# Design review of a minibinder against a nuclear transport factor 2 family protein

The target is a nuclear transport factor 2 family protein from Bacteroidota.

Target sequence: MNKILFLLLSISFVSQLQAQTSDAEMINTTLDDWHKAAAEADFNAYFNLMTNDAVFIGTDAAEVWNKSEFMTFSKPYFEQGKAWNFTSIDRNLYIDPSGSLAWFDELLNTWMQLCRGSGVLKKENGEWKIAHYVLSLTIPNDEIQPVIELKKEKDSIFSSSLLKH

Starting binder sequence: SSRERAREAMAKLEAIAARLDENDDSPVEEIHALMDEYIEALSGISPDEAREFAEEGMKVLEKFGNLPAEHFGGLYKRLLKVARQ

Modelled complex:
Amino acid sequence: MNKILFLLLSISFVSQLQAQTSDAEMINTTLDDWHKAAAEADFNAYFNLMTNDAVFIGTDAAEVWNKSEFMTFSKPYFEQGKAWNFTSIDRNLYIDPSGSLAWFDELLNTWMQLCRGSGVLKKENGEWKIAHYVLSLTIPNDEIQPVIELKKEKDSIFSSSLLKH
Amino acid sequence: SSRERAREAMAKLEAIAARLDENDDSPVEEIHALMDEYIEALSGISPDEAREFAEEGMKVLEKFGNLPAEHFGGLYKRLLKVARQ
């Protein structure tokens, strides 16, 4: 009796670990394939890995894109065969206990140097798709003051336009 | 006039696009300065005409597709806002 209960508990624990590993592997594959699709200028592959309501947030303060807007803006770069080639070098995944929602952060090698990618994935019909992605440049803390001087005038102009004085 | 300022900036942008090579001599800073002037000039003309000029601006940005896209996303969003007003 006790041996049968222990065996059943052990099987359940192994099955739970396998489900978590499978979701983590699927999410990493989605994100890696997404970056690969951009690097290979595969427009359809890139956007098919995003949800229909996905949001992309670029490095510029003005850049909050819905999927349709981002497809239109990016299409010329995909057609030139040079969309972008970002390489993930560090990634952390967090999967909600529901198994249908995940969030992540990653560091990217880019032509702009180190950027941070961060966002949210949803599991739809057994597939993990990107629902939200934020791309930001990283700034070493001891370089903040020069960066402030470089950007403060443009930031003031842009923020004033949002307030609509 | 604001219309003349917009046309002059666009003519210079088109001239840059016509000579653009994917090599290192791209004038990204100049493109931004001209697009800033172009977009500022649009506030001084009628909304209907400003929408047409904004669409022209988005089309000229497409001609810089050999340069990294990250240079132009902010400018494109500003033009798109005018085109949708």
């Amino acid at each position: 009796m006790n041996k049968i209960l222990f065996l059943l508990l052990s099987i359940s624990f192994v099955s739970q670990l396998q489900a978590q590993t499978s979701d983590a592997e699927m999410i990493n594959t989605t994100l890696d394939d997404w970056h690969k699709a951009a690097a290979e200028a595969d427009f359809n592959a890139y956007f098919n890995l995003m949800t229909n309501d996905a949001v992309f947030i670029g490095t510029d303060a003005a850049e909050v894109w819905n999927k349709s807007e981002f497809m239109t803006f990016s299409k010329p770069y995909f057609e030139q065969g040079k969309a972008w080639n970002f390489t993930s070098i560090d990634r952390n995944l967090y999967i909600d206990p529901s198994g249908s929602l995940a969030w992540f952060d990653e560091l990217l090698n880019t032509w702009m140097q180190l950027c941070r990618g961060s966002g949210v994935l949803k599991k739809e019909n057994g597939e993990w798709k990107i629902a939200h992605y934020v791309l930001s440049l990283t700034i070493p803390n001891d370089e903040i003051q020069p960066v402030i001087e470089l950007k403060k005038e443009k930031d003031s102009i842009f923020s004033s336009s949002l307030l609509k004085h | 006039s604001s219309r003349e300022r917009a046309r002059e900036a666009m003519a210079k942008l088109e001239a840059i696009a016509a000579r653009l090579d994917e090599n290192d001599d791209s004038p990204v800073e100049e493109i931004h300065a001209l697009m800033d002037e172009y977009i500022e000039a649009l506030s001084g003309i009628s909304p209907d005409e400003a929408r047409e000029f904004a669409e022209e601006g988005m089309k000229v940005l497409e001609k810089f597709g050999n340069l990294p896209a990250e240079h132009f996303g902010g400018l494109y969003k500003r033009l798109l806002k005018v085109a949708r007003q």

All structures and binding effects described here are computed predictions, and none is an experimental finding.

## The end of helix 3, the following loop and the start of helix 4

With N66K, the predicted association of the binder with the target seems to hold. The loop asparagine only grazes target Q80 and K82, and the lysine grazes Q80 alone, so the added charge appears to find no partner. The starting design remains the parent sequence, the best design so far, on which the next trial is built.

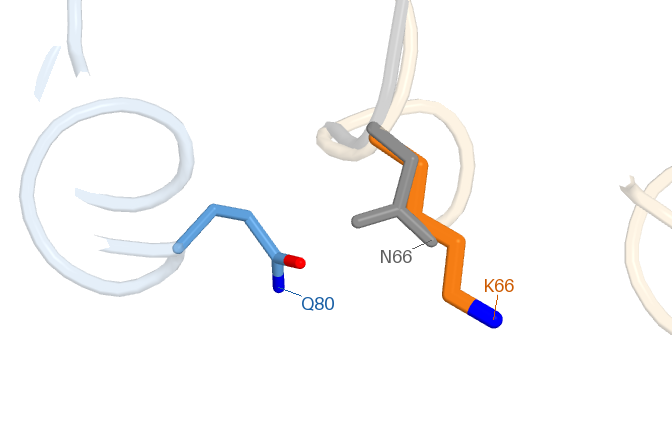
N66K beside target Q80, with the old side chain in gray, the new one in orange and the target in blue. Here and below, any dashes link polar atoms that lie close in one sampled model; a bond that most other predictions lack is treated as absent in the text.

Carrying P68H, E70Q and G74Y, the binder forms a modelled interaction far weaker than that of the parent sequence. In the parent, binder P68 rests against target W111, while binder E70 hydrogen-bonds to that tryptophan and also contacts target M112. Binder G74 lies just within reach of target D60, A62 and E63. The variant cannot be placed reliably on the target, so its contacts offer no explanation and no single substitution can be blamed.

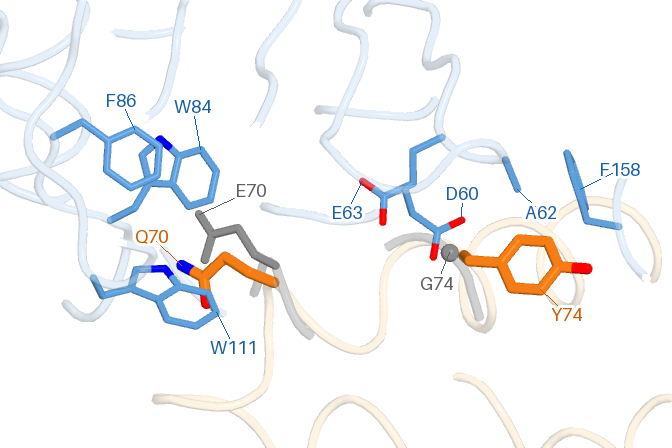
E70Q and G74Y among target D60, A62, E63, W84, F86, W111 and F158.

When E62D is introduced, the complex is predicted to be tighter. This helix 3 residue lies against target P76 both before and after. Aspartate keeps the negative charge on a side chain one methylene shorter, which may fit more neatly beside the proline ring, although the contacts show no difference. E62D is carried forward.

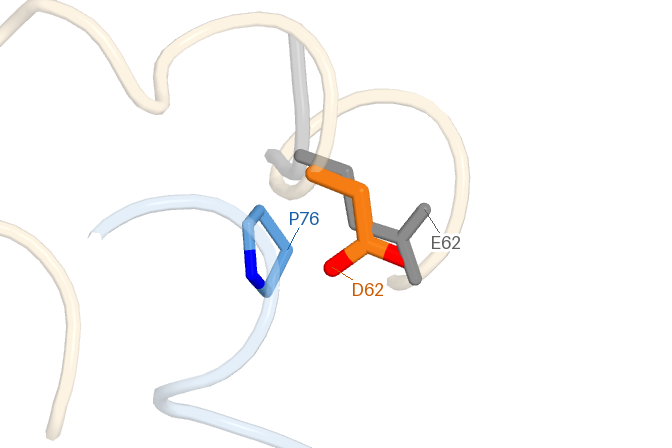
E62D next to target P76.

The prediction suggests that the G65A variant binds more strongly than the parent sequence. The loop glycine only skims target P76, Y77 and Q80, whereas alanine settles against P76 and Y77. Its methyl group probably fills a small space beside these rings, and alanine may also restrain the loop. The gain comes even though binder F72 loses its contact with target Y77, and G65A joins the parent sequence.

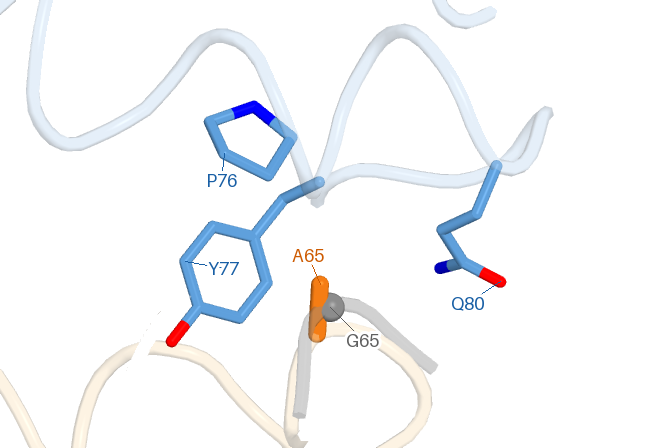
G65A with target P76, Y77 and Q80.

For E70R, computed binding is lower. Arginine at this helix 4 position still touches target W111, but gives up the glutamate's hydrogen bond to it and the contact with target M112. Binder P68 and H71 also come away from W111. A likely reason is that the indole NH needs a hydrogen-bond acceptor, which an arginine side chain cannot supply.

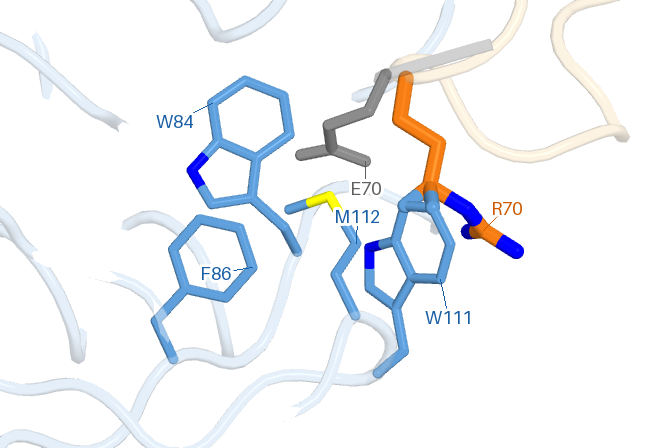
E70R among target W84, F86, W111 and M112.

With L67I, the modelled association appears unchanged. Leucine and isoleucine both make only glancing contact with target Y77 from the loop, so moving the branch point of the side chain seems to matter little. The parent sequence keeps L67.

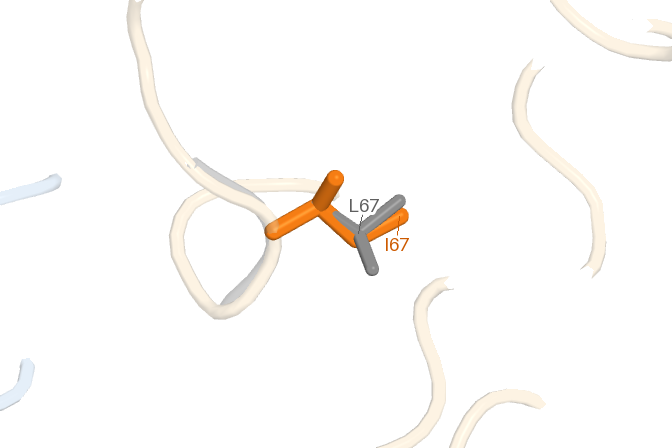
L67I, with no target residue close enough to be drawn.

Carrying D25E, N66G and H71Y, the binder is predicted to match the parent sequence. Binder position 25 has no lasting contact with the target as either acid, and position 66 stays at the fringe of target Q80. Tyrosine at binder position 71 leans on target W111 as histidine does, which suggests that either ring serves. Binder A65 gains contact with target Q80, but the set brings no net benefit and is not kept.

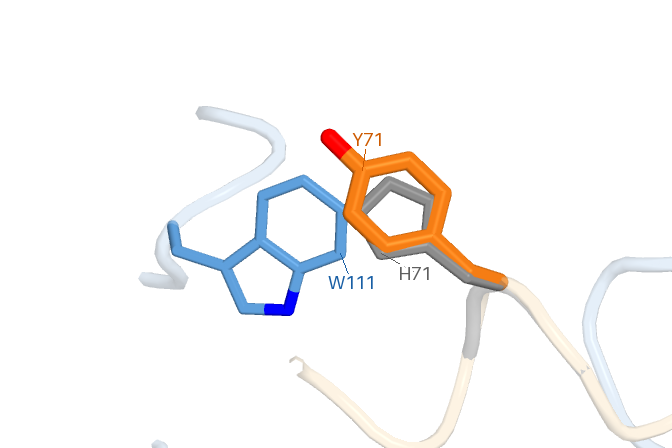
H71Y beside target W111.

## The far end of helix 4 and the flanks of the interface

When R84H is introduced, the computed stability of the complex is about the same. Near the end of helix 4, the arginine lies against target E69 and forms a salt bridge with it, whereas histidine makes no persistent contact. That bridge appears dispensable, perhaps because binder K77 also pairs with target E69. R84 stays in the parent sequence.

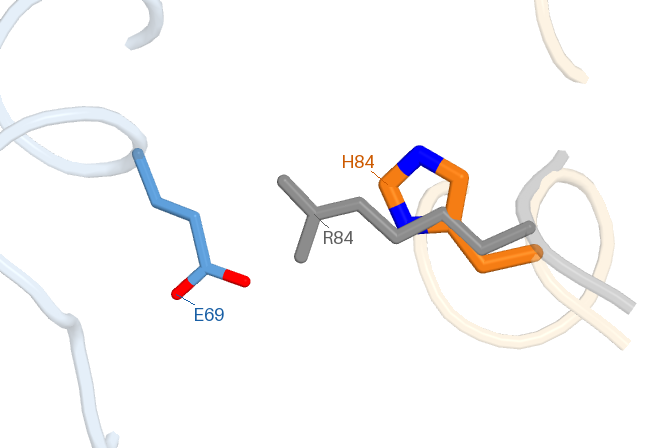
R84H and target E69.

The L61A variant is expected to bind less strongly than the parent sequence. The helix 3 leucine only brushes target Y77, and alanine loses even that, while binder K77 loses its contact with target E63. So faint a direct contact hardly explains the result. The leucine may instead support the binder's own packing behind the interface.

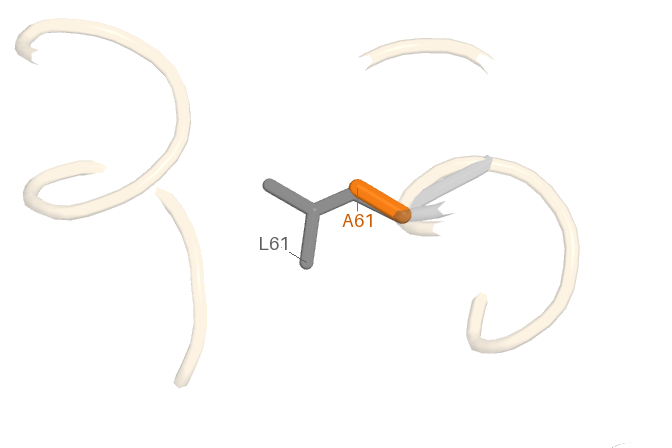
L61A, with no target residue near enough to appear.

For P68L, predicted binding is lower. Proline and leucine both sit against target W111, and the variant even gains a hydrogen bond between binder N23 and target K82. The contacts do not account for the decline, but a larger aliphatic group here evidently does not improve the modelled fit. The parent sequence keeps P68.

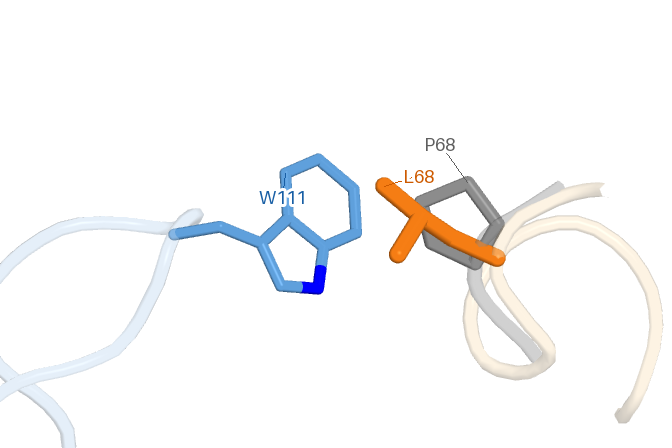
P68L beside target W111.

With L80M, the association seems to hold in the prediction. The helix 4 leucine contacts target E69, and the longer, more flexible methionine also reaches target W65 and T72. Meanwhile binder K77 slips away from target E63. The wider reach yields no net gain, and the substitution is not adopted.

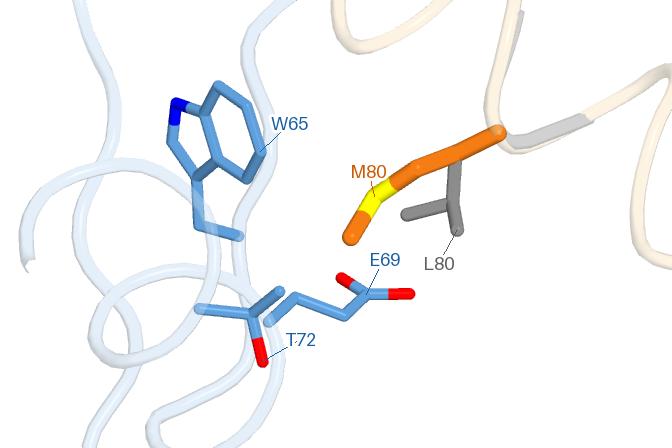
L80M with target W65, E69 and T72.

## Around target W111 and along helix 4

Carrying P68E, the binder forms a modelled interaction on a par with that of the parent sequence. Glutamate preserves the contact with target W111 and adds a salt bridge to target K82. Proline is therefore not essential here, and a polar side chain may suit this loop position better than leucine does. The new ion pair may only repay the cost of desolvating and ordering it. P68 is retained.

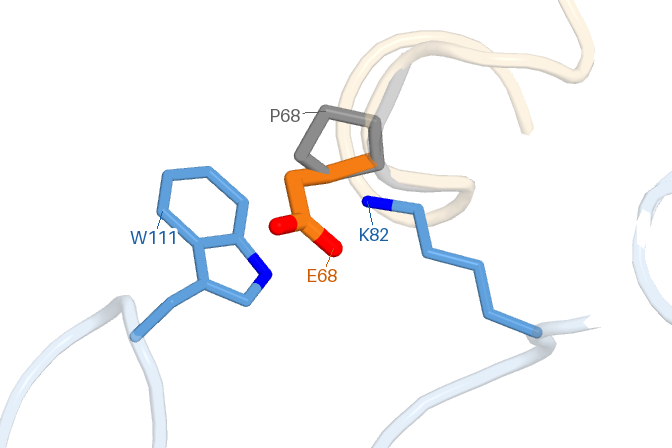
P68E with target K82 and W111.

When E22P, N66G and E70Q are introduced together, the predicted complex is tighter. Binder position 22 has no stable target contact in either form, and position 66 still only grazes target Q80. Binder Q70 keeps the hydrogen bond to target W111 and the contacts with W111 and M112, and now reaches target F86 as well.

A neutral amide can still accept a hydrogen bond and should be easier than a carboxylate to bury among nonpolar side chains. That makes E70Q a plausible contributor, but it is not tested alone, and the proline and glycine could help by shaping their loops. All three substitutions are carried forward. The result also suggests that the earlier large loss involved P68H, G74Y or the combination, rather than E70Q by itself.

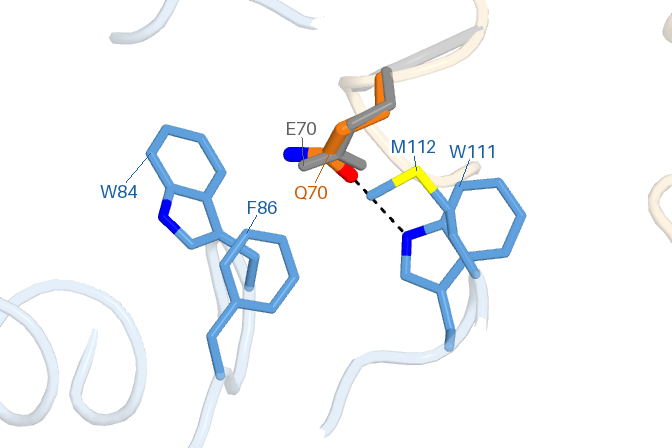
E70Q among target W84, F86, W111 and M112.

It seems from the prediction that the G74R variant binds about as strongly as the parent sequence. Where glycine scarcely meets target D60, A62 and E63, arginine extends from helix 4 over target D60, A62 and F158 and forms a salt bridge with D60. In exchange, binder Q70 loses target F86, and binder K77 loses target A62 and E63. Gains and losses may cancel, and G74 stays.

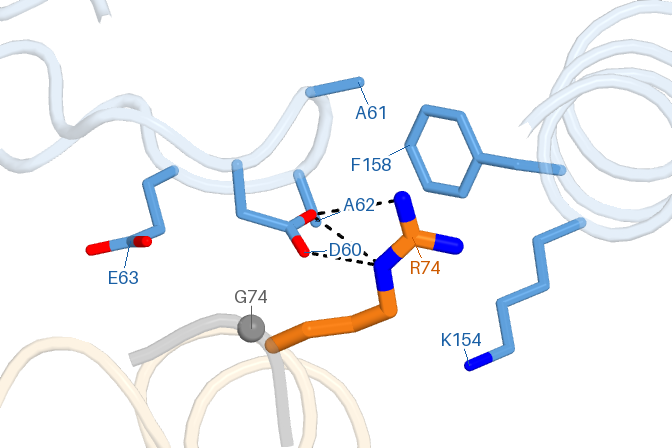
G74R with target D60, A61, A62, E63, K154 and F158.

For H71W, computed binding is steady. Tryptophan rests on target W111, as histidine and tyrosine do at this binder position. The smaller ring apparently supplies all the useful contact, and the parent sequence keeps H71.

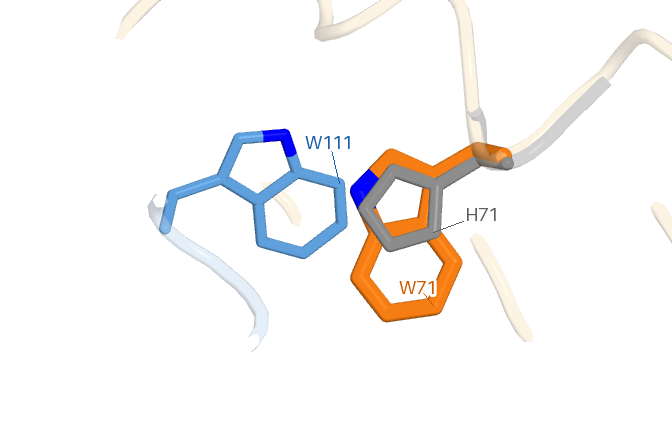
H71W next to target W111.

With R84Q, the modelled association is maintained. Glutamine gives up the salt bridge to target E69 and keeps only a light touch on it, while binder K77 loses contact with target E63. Like R84H, this implies that a positive charge at binder position 84 is optional. The parent sequence is unchanged.

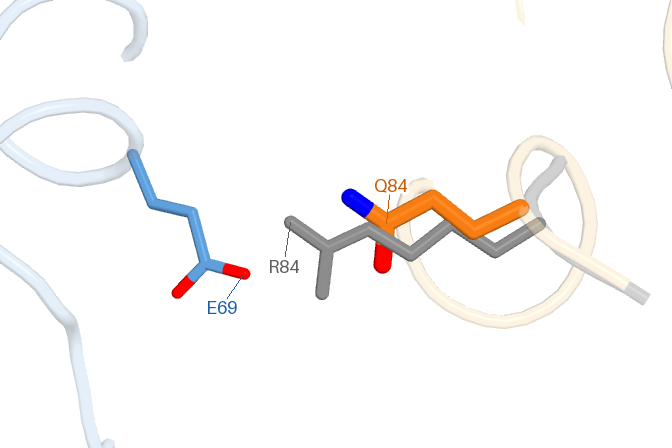
R84Q and target E69.

Carrying G73Y, the binder forms a predicted interaction far weaker than that of the parent sequence. The helix 4 glycine lightly touches target E63, W65 and F73. Tyrosine presses against target E63 and F73, but binder P68 loses target W111, and binder Q70 loses target F86 and M112. The ring probably acts as a wedge, shifting the helix where glycine lets it lie close. The substitution is dropped.

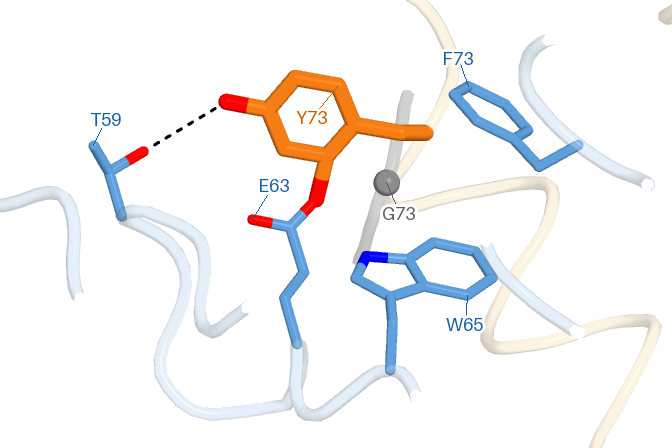
G73Y among target T59, E63, W65 and F73.

## The interface as a whole

The best design carries E22P, E62D, G65A, N66G and E70Q. It is predicted to bind far better than the starting design, and its interface is modelled with confidence.

Final binder sequence: SSRERAREAMAKLEAIAARLDPNDDSPVEEIHALMDEYIEALSGISPDEAREFAEEGMKVLDKFAGLPAQHFGGLYKRLLKVARQ

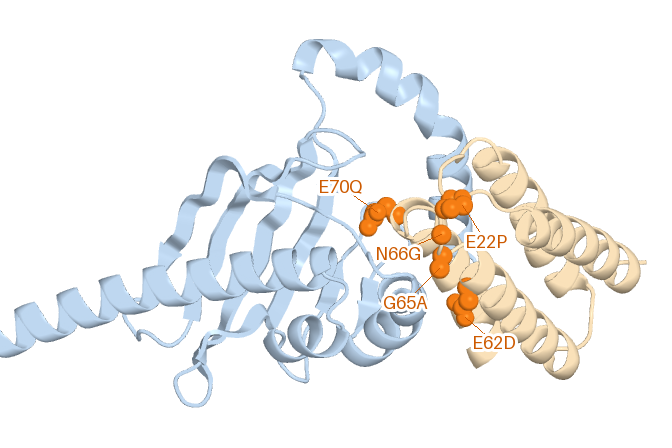
The whole final complex, with the target in pale blue, the binder in pale orange and the side chains that differ from the start as orange spheres.

The predictions favor a binder that lays helix 4 and the preceding loop close against the target's aromatic residues. Beside target P76 and Y77, they prefer compact side chains, with aspartate at binder position 62 and alanine at 65. At position 70 they favor a hydrogen-bond acceptor for target W111, with glutamine in the best design alongside P22 and G66. Around it, proline or glutamate serves at 68, and any of the tested rings at 71.

The rest of helix 4 carries contacts that no substitution tests directly. Binder A69 sits among target F73, Y77 and W84, and binder Y76 lies on target W65 and F73. Binder K77 runs along target A62, E63 and W65, hydrogen-bonds to the backbone of target V64 and pairs with target E69. Keeping a small, an aromatic and a cationic residue at these respective positions is the cautious choice, while binder positions 66, 67, 80 and 84 tolerate the changes tried.

The predictions disfavor a bulky ring at binder position 73, arginine at 70, leucine at 68 and trimming L61 to alanine, and they cast doubt on P68H with G74Y. They give no reward for extra salt bridges or longer reach alone, so a new contact is best judged by whether the existing ones survive it.